# Mutating an antibody Fv against a Bacillaceae site-specific integrase

Target integrase sequence, possibly a single domain: MLLKFAYQDFLDDRRFKNTTKANIKNYEMLLGKFIDYCIENQVVNVEDITYSHVRQYLLNCQEKGDKASTINTKLYMSLLPLLN

Starting Fv: VH: EVQLQESGPSLVKPSQTLSLTCSVTGDSITNGLWSWIRKFPGNKLEYMGYIFGDGSIYYHPSLKSRISITRDTSKNQYYLQLNSVTTEDTATYYCARDVFDYWGQGTSVTVSS VL: DIVLTQSPATLSVTPGDSVSLSCRASQSDIAYVHWYQQKSHESPRLLIKYDDKLDSGIPSRFSGSGSGTDFTLSINSVETEDFGMYFCQQSDSLPFTFGGGTKLEIK

In silico complex, binder last:
């Protein structure tokens, strides 16, 4: 499945099940950059995403300290439903 | 196949430190979310905290003053330490991955004089 | 913390009956609820993930539904192997929390 379409399907599912616009915007901000990173690195299918891709993206973000760790954890937890 | 297994003492005296090990095979603890969860007598489950693949940690606020979660990535193990235990810490302790597709077998810990 | 209230506490059924187990959250907009089965002397087993997705290897007689504050685990035609404890769990916010459980008993 193309990653771009799986991401859009994920967002549509959240809109139908989750009534707050703030939660949807958090998904868009957090996941959108990761999806762009994957496409730039020739990872275009959902089935091709690995834990190594997630780790490499987080390392490239150059965020440090407790705030960076919190952002990384939130990204990972947001990705699990998309990848499953 | 991902497998998790808890190990440690089954009996701990009040005021001592409970120390448990989770040994992981089939996946690296540097990937994903690695948690400790306990089940009290009476079937009450409590989330205790995690160590994330990047080494960052979370502790349940009620345990924060006495819990420590650490890891040894060369052994692919992560650890629970719970200080100053009381009989109220008597439970079955589980390690688990993510939310929560793999669980260890559980280890029963009794805190008693 | 988000409180998950499961009902009924105990449900006694005959094999072949269909049942629904309830999980109600103390806050609206719960992003995800997961369901686990735990039989005597076993670890919890993930059944339903992310509200309504069947985990790999779980029989299709299990299904999840709901959103907002009300979530349901359904078992179509209960089998004798299905008895045990059932727990819901939310992963919307830390700390993650579990419901108090429903005991499914086979008559």
């Amino acid at each position: 499945m193309l990653l771009k379409f799986a991401y859009q399907d994920f967002l549509d599912d959240r809109r139908f099940k989750n009534t707050t616009k703030a939660n949807i915007k958090n998904y868009e901000m957090l996941l959108g950059k990761f999806i762009d990173y994957c496409i730039e690195n020739q990872v275009v299918n959902v089935e091709d995403i690995t834990y190594s891709h997630v780790r490499q993206y987080l390392l490239n973000c150059q965020e440090k300290g407790d705030k960076a760790s919190t952002i990384n954890t939130k990204l990972y937890m947001s990705l699990l439903p998309l990848l499953n | 196949e991902v497998q998790l297994q808890e190990s440690g003492p089954s009996l701990v005296k009040p005021s001592q430190t409970l120390s448990l090990t989770c040994s992981v095979t089939g996946d690296s603890i540097t990937n994903g979310l690695w948690s400790w969860i306990r089940k009290f007598p009476g079937n009450k489950l409590e989330y205790m905290g995690y160590i994330f693949g990047d080494g960052s940690i979370y502790y349940h606020p009620s345990l924060k003053s006495r819990i420590s979660i650490t890891r040894d990535t060369s052994k692919n193990q992560y650890y629970l330490q719970l200080n100053s235990v009381t009989t109220e810490d008597t439970a079955t302790y589980y390690c688990a991955r993510d939310v929560f597709d793999y669980w260890g077998q559980g280890t029963s810990v009794t805190v008693s004089s | 913390d988000i409180v998950l209230t499961q009902s009924p506490a105990t449900l006694s059924v005959t094999p072949g009956d269909s049942v629904s187990l309830s999980c109600r959250a103390s806050q609206s907009d719960i992003a995800y609820v997961h369901w686990y089965q735990q039989k005597s002397h076993e670890s919890p087993r993930l059944l339903i993930k992310y509200d309504d997705k069947l985990d790999s290897g779980i029989p299709s007689r299990f299904s999840g539904s709901g959103s907002g504050t009300d979530f349901t685990l359904s078992i179509n035609s209960v089998e004798t192997e299905d008895f045990g404890m059932y727990f819901c769990q939310q992963s919307d916010s830390l700390p993650f929390t579990f419901g108090g459980g429903t005991k499914l008993e086979i008559k």

The site is mostly helical. The heavy chain starts against target Tyr51, Thr73 and Tyr76, while the light chain meets target Arg14, Lys17 and Pro81. Numbering is sequential along each chain, not a standard antibody scheme. All structures and effects here are computed, not measured.

## Step 1: light-chain tyrosine in place of Asp29, histidine in place of Tyr32, isoleucine in place of Lys53

Predicted affinity decreases sharply from the start. Light-chain Tyr32 originally rests against target Arg14 and Pro81, and Asp29 against target Thr20, while Lys53 only grazes the target. The variant has no reliable pose, so the cause is unclear.

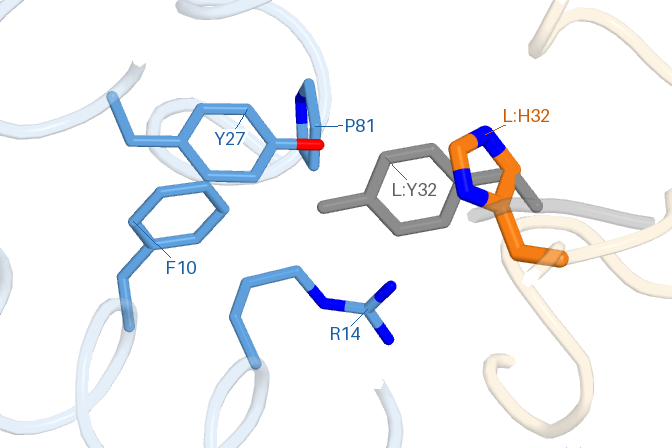
Light-chain histidine in place of Tyr32, overlaid on the earlier pose near target Arg14 and Pro81 (old side chain gray, new orange, target blue). Dashes in these pictures mark polar contacts in a single prediction; only those that persist from model to model count as bonds in the text.

## Step 2: heavy-chain aspartate in place of Ser56; light-chain glutamate in place of Asp51 and Ser93

These mutations are predicted to strengthen binding and are kept. Light-chain Asp51 pairs with target Arg14, whereas the longer glutamate also reaches target Lys17. Heavy-chain residue 56 stays against target Ser69, and light-chain residue 93 makes no lasting contact. Heavy-chain Asp54 also gains a salt bridge to target Arg55, so credit is hard to assign.

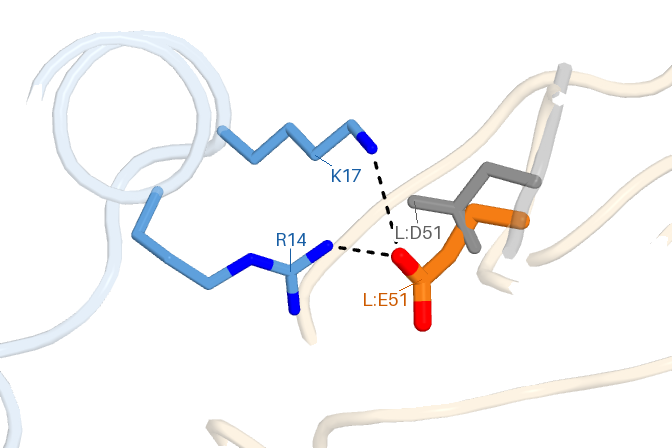
Light-chain glutamate in place of Asp51, with target Arg14 and Lys17.

## Step 3: heavy-chain glycine in place of Leu33, serine in place of Asp98; light-chain glutamine in place of Asp52

Computed binding goes down steeply, and no dependable pose emerges. Heavy-chain Leu33 and Asp98 normally hold target Tyr76, by packing and a hydrogen bond, and light-chain Asp52 pairs with target Lys17. Shortening or neutralizing them plausibly removes that support.

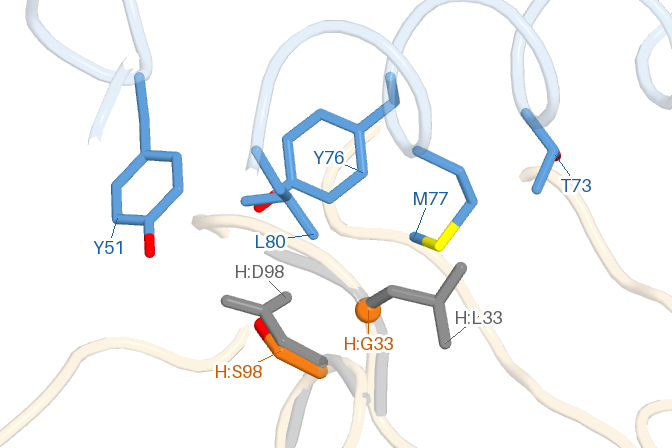
Heavy-chain serine in place of Asp98 and glycine in place of Leu33, overlaid on the earlier pose near target Tyr76 and Met77.

## Step 4: heavy-chain histidine in place of Tyr50; light-chain leucine in place of Tyr32, threonine in place of Ser91

This set is predicted to destabilize the complex severely, leaving its pose uncertain. It removes heavy-chain Tyr50, which hydrogen-bonds to target Thr73, and light-chain Tyr32, which lies against target Tyr27, Ser78 and Pro81. Threonine also adds bulk beside target Met77. Any of these could matter.

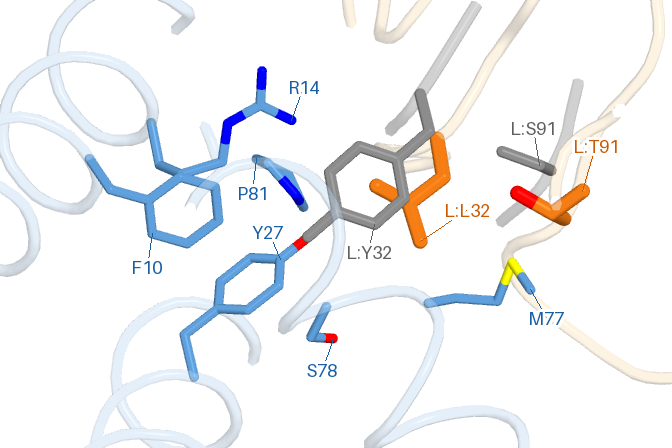
Light-chain leucine in place of Tyr32 and threonine in place of Ser91, near target Tyr27, Met77 and Ser78.

## Step 5: heavy-chain asparagine in place of Asp98; light-chain serine in place of Ala31, tryptophan in place of Tyr32

Predicted affinity decreases. The asparagine keeps the hydrogen bond to target Tyr76 and adds one to target Tyr51, while the serine bonds to target Arg14 and Tyr27. Tryptophan trades target Pro81 for Met77. These contacts do not explain the decline.

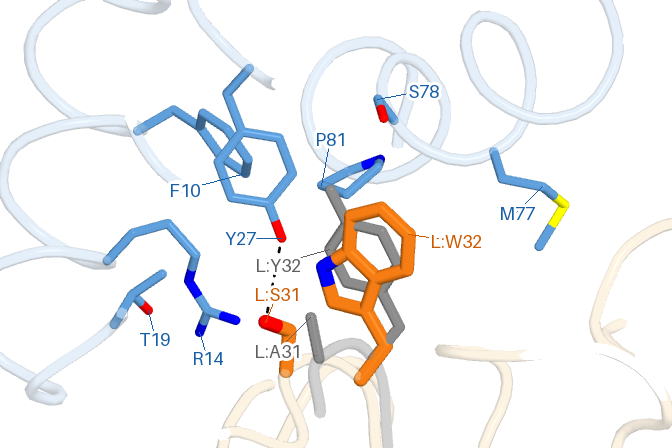
Light-chain tryptophan in place of Tyr32 and serine in place of Ala31, near target Arg14, Tyr27 and Met77.

## Step 6: heavy-chain tyrosine in place of Asp56; light-chain arginine in place of Asp29, phenylalanine in place of Tyr50

The combination is predicted to weaken binding. Arginine loses the aspartate's hydrogen bonds to target Thr20 and Asn23, a possible cause. Phenylalanine still covers target Leu80 and Pro81, though its backbone no longer bonds to target Lys17. The new tyrosine leaves target Ser69.

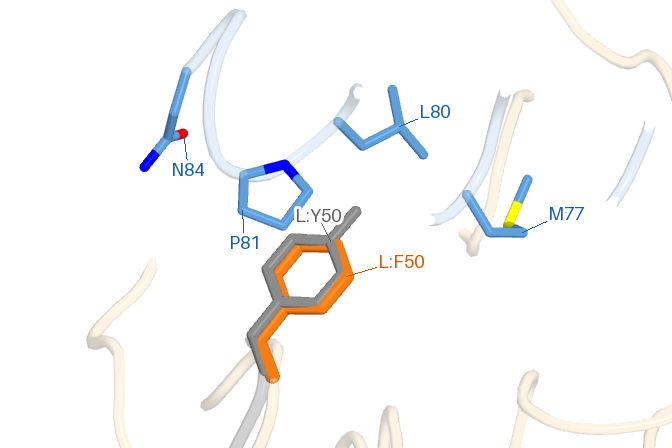
Light-chain phenylalanine in place of Tyr50, near target Leu80 and Pro81.

## Step 7: heavy-chain leucine in place of Gly53, asparagine in place of Asp54; light-chain alanine in place of Ile30

Computed binding goes up substantially, making this the best design so far. Where glycine makes no steady contact, leucine in CDR-H2 nestles against target Val54, Arg55 and Tyr76. Asparagine gives up the salt bridge to target Arg55, which now hydrogen-bonds to heavy-chain Thr30 and Asn31. Light-chain residue 30 stays out of contact. Burying more nonpolar surface is a likely benefit, though leucine is not tested alone.

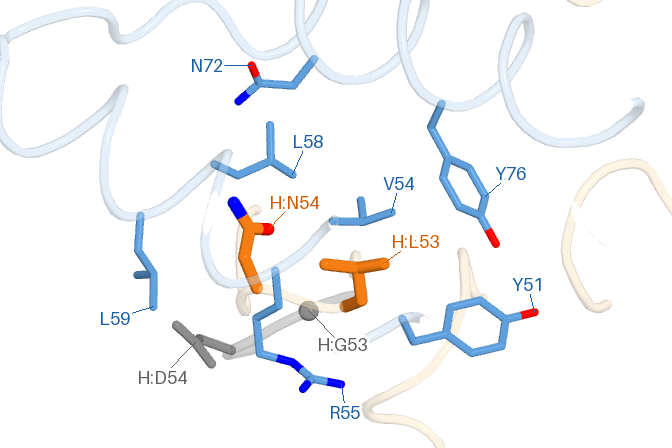
Heavy-chain leucine in place of Gly53 and asparagine in place of Asp54, near target Val54, Arg55 and Tyr76.

## Step 8: heavy-chain valine in place of Gly32, tyrosine in place of Leu53; light-chain phenylalanine in place of Tyr32

Together these are predicted to destabilize the complex. Valine meets target Tyr51 and Tyr76, but the new tyrosine abandons target Val54 and Tyr76 for Leu58. Without a hydroxyl, phenylalanine loses the hydrogen bond to target Ser78. Either loss may contribute.

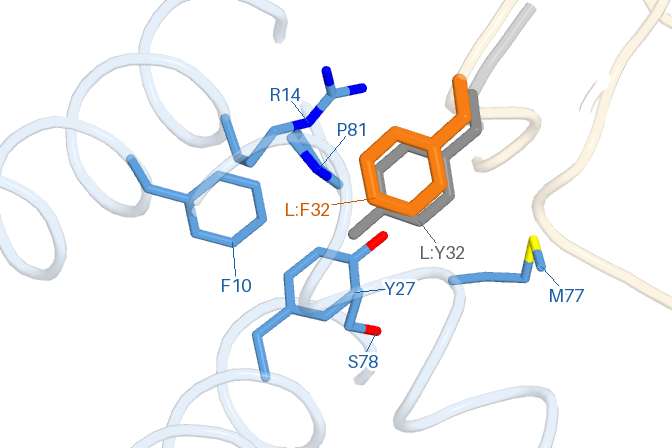
Light-chain phenylalanine in place of Tyr32, near target Tyr27 and Ser78.

## Step 9: light-chain glutamate in place of Ser91

This single mutation is predicted to weaken binding greatly. Both side chains touch target Met77, but with glutamate, light-chain Tyr32 loses its contact with that methionine and its bond to target Ser78. A larger, charged group beside a nonpolar residue probably disturbs the local fit.

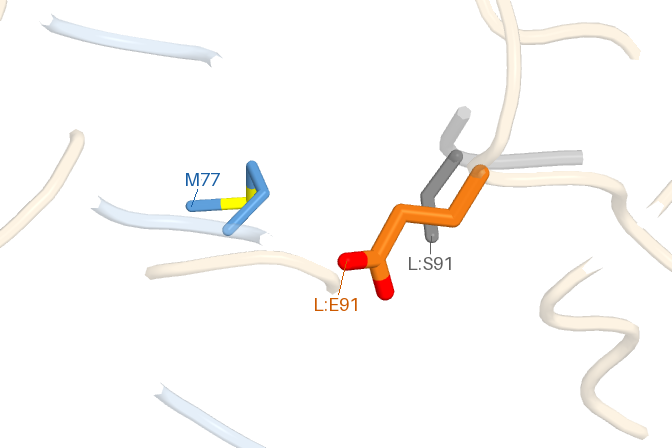
Light-chain glutamate in place of Ser91, beside target Met77.

## Step 10: heavy-chain aspartate in place of Asn31, isoleucine in place of Leu53; light-chain phenylalanine in place of Tyr50

Predicted affinity is essentially unchanged, and the mutations are not kept. Aspartate turns a hydrogen bond with target Arg55 into a salt bridge, and isoleucine sits against target Tyr51 and Arg55. Phenylalanine loses the bond to target Met77's backbone but still covers target Pro81. Gains and losses may cancel.

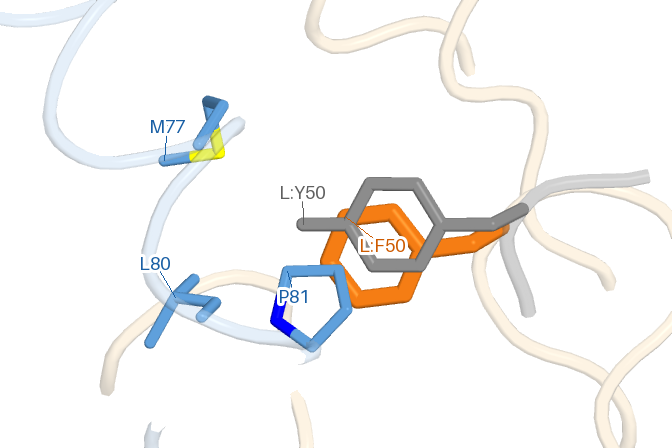
Light-chain phenylalanine in place of Tyr50, near target Met77, Leu80 and Pro81.

## Step 11: heavy-chain aspartate in place of Asn31, arginine in place of Asn54; light-chain phenylalanine in place of Ser28

Computed binding goes down. This time aspartate forms no bond with target Arg55, perhaps because the added arginine competes for it. Arginine reaches target Leu59 and phenylalanine target Thr20, but heavy-chain Leu53 slips off target Tyr76.

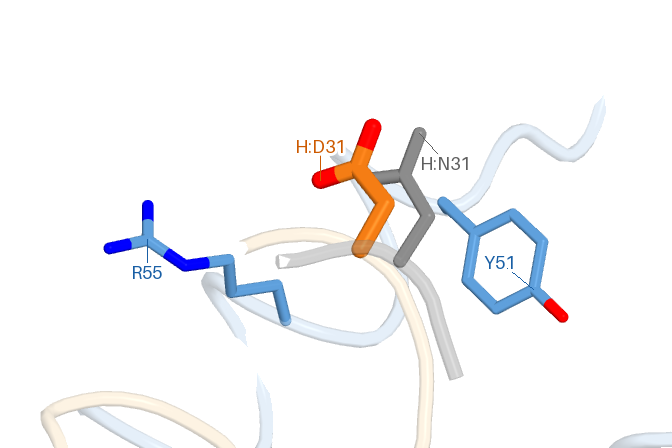
Heavy-chain aspartate in place of Asn31, with target Tyr51 and Arg55.

## Step 12: light-chain glutamate in place of Asp52 and Leu94, tyrosine in place of Phe96

Here predicted affinity decreases. Light-chain residue 52 still pairs with target Lys17 and remains near the like-charged target Asp13. In CDR-L3, glutamate adds hydrogen bonds to target Thr70 and Thr73, but both new residues lose packing on Thr73. Those bonds may not repay the cost of shedding water.

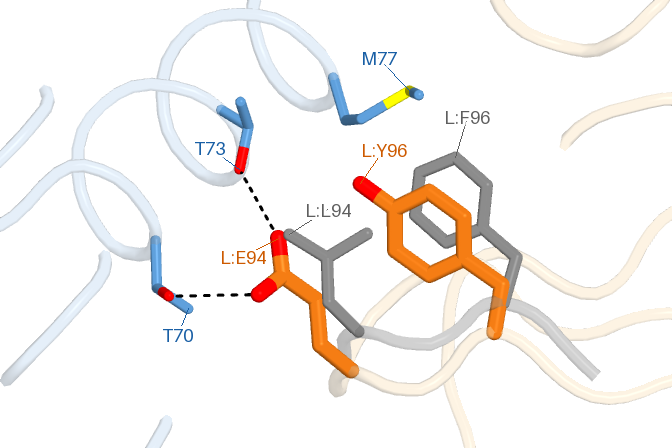
Light-chain glutamate in place of Leu94 and tyrosine in place of Phe96, near target Thr70, Thr73 and Met77.

## Step 13: light-chain tyrosine in place of Glu51

Computed binding holds about level, so glutamate stays. Tyrosine keeps contact with target Lys17 but forfeits the salt bridges to it and to target Arg14. Those bridges appear dispensable, or are offset as heavy-chain Asp56 pairs with target Lys64.

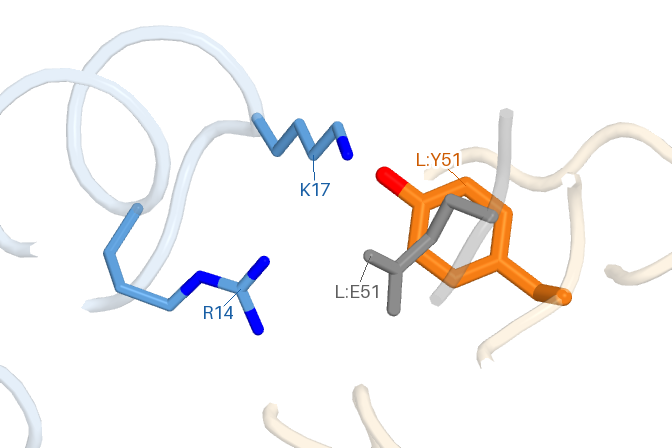
Light-chain tyrosine in place of Glu51, with target Arg14 and Lys17.

## Step 14: heavy-chain leucine in place of Phe100

The mutation is predicted to stabilize the complex and is carried forward. Neither side chain steadily touches the target, so the effect is presumably indirect, perhaps through the shape of CDR-H3. Heavy-chain Asn54 settles against target Leu58 and Leu59, and light-chain Glu93 pairs with target Lys74.

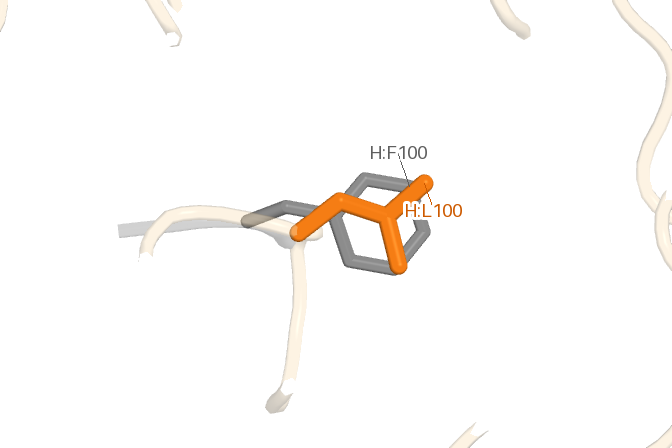
Heavy-chain leucine in place of Phe100, with no target residue close enough to draw.

## Step 15: heavy-chain phenylalanine in place of Gly32, histidine in place of Phe52; light-chain tyrosine in place of Phe96

Binding is predicted to weaken. The new phenylalanine meets target Tyr51, but histidine retains only Tyr76 from the old ring's contacts with target Leu58, Asn72 and Tyr76. Tyrosine again loses target Thr73. Reduced nonpolar packing is a reasonable explanation.

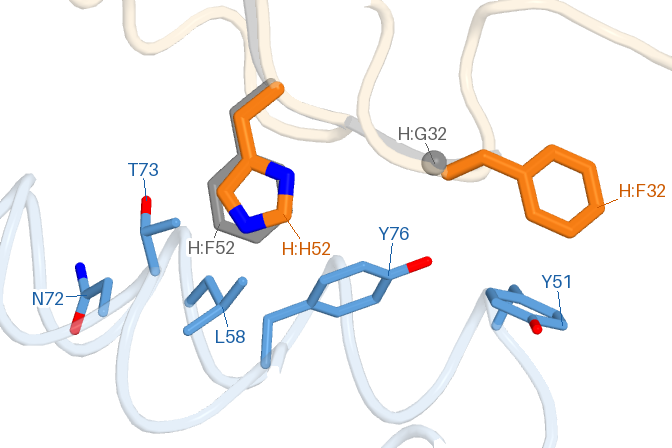
Heavy-chain histidine in place of Phe52 and phenylalanine in place of Gly32, near target Tyr51, Leu58 and Tyr76.

## Step 16: heavy-chain threonine in place of Phe52, arginine in place of Tyr58; light-chain aspartate in place of Glu51

Predicted affinity decreases drastically. Threonine only brushes target Thr73, arginine gains a hydrogen bond to target Ser69, and aspartate keeps target Arg14 but loses Lys17. Since step 13 tolerates losing that salt bridge, the missing heavy-chain Phe52 ring is the likelier cause.

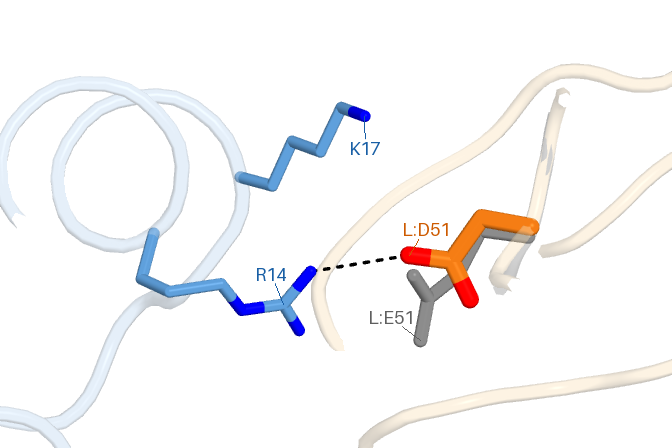
Light-chain aspartate in place of Glu51, with target Arg14 and Lys17.

## What this target wants from a binder

The best design overall comes from step 14 and combines the mutations of steps 2, 7 and 14. It is predicted to bind far more strongly than the start, with a confidently modelled interface.

Final Fv: VH: EVQLQESGPSLVKPSQTLSLTCSVTGDSITNGLWSWIRKFPGNKLEYMGYIFLNGDIYYHPSLKSRISITRDTSKNQYYLQLNSVTTEDTATYYCARDVLDYWGQGTSVTVSS VL: DIVLTQSPATLSVTPGDSVSLSCRASQSDAAYVHWYQQKSHESPRLLIKYEDKLDSGIPSRFSGSGSGTDFTLSINSVETEDFGMYFCQQSDELPFTFGGGTKLEIK

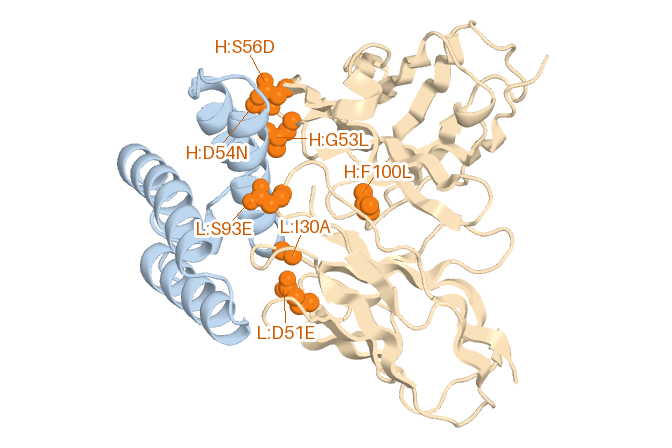
The final complex, target pale blue and binder pale orange, with mutated side chains as orange spheres.

The predictions favor nonpolar packing around target Tyr76 from heavy-chain Leu33, Phe52 and Leu53, with heavy-chain Asp98 supplying a hydrogen bond. Around target Met77, they favor a small, uncharged light-chain residue 91, phenylalanine at 96, and tyrosine at 32 to bond with target Ser78. Most of these preferences are inferred from combined mutations.

Acidic side chains suit target Arg14, Lys17, Lys64 and Lys74, although light-chain position 51 also accepts tyrosine. Away from the contacts, leucine is favored over phenylalanine at heavy-chain position 100.

The clearest thing to avoid is glutamate at light-chain position 91. Designs that replace light-chain Tyr32, shrink heavy-chain Phe52 or enlarge heavy-chain Gly32 also have lower predicted affinity, and extra hydrogen bonds do not guarantee a gain.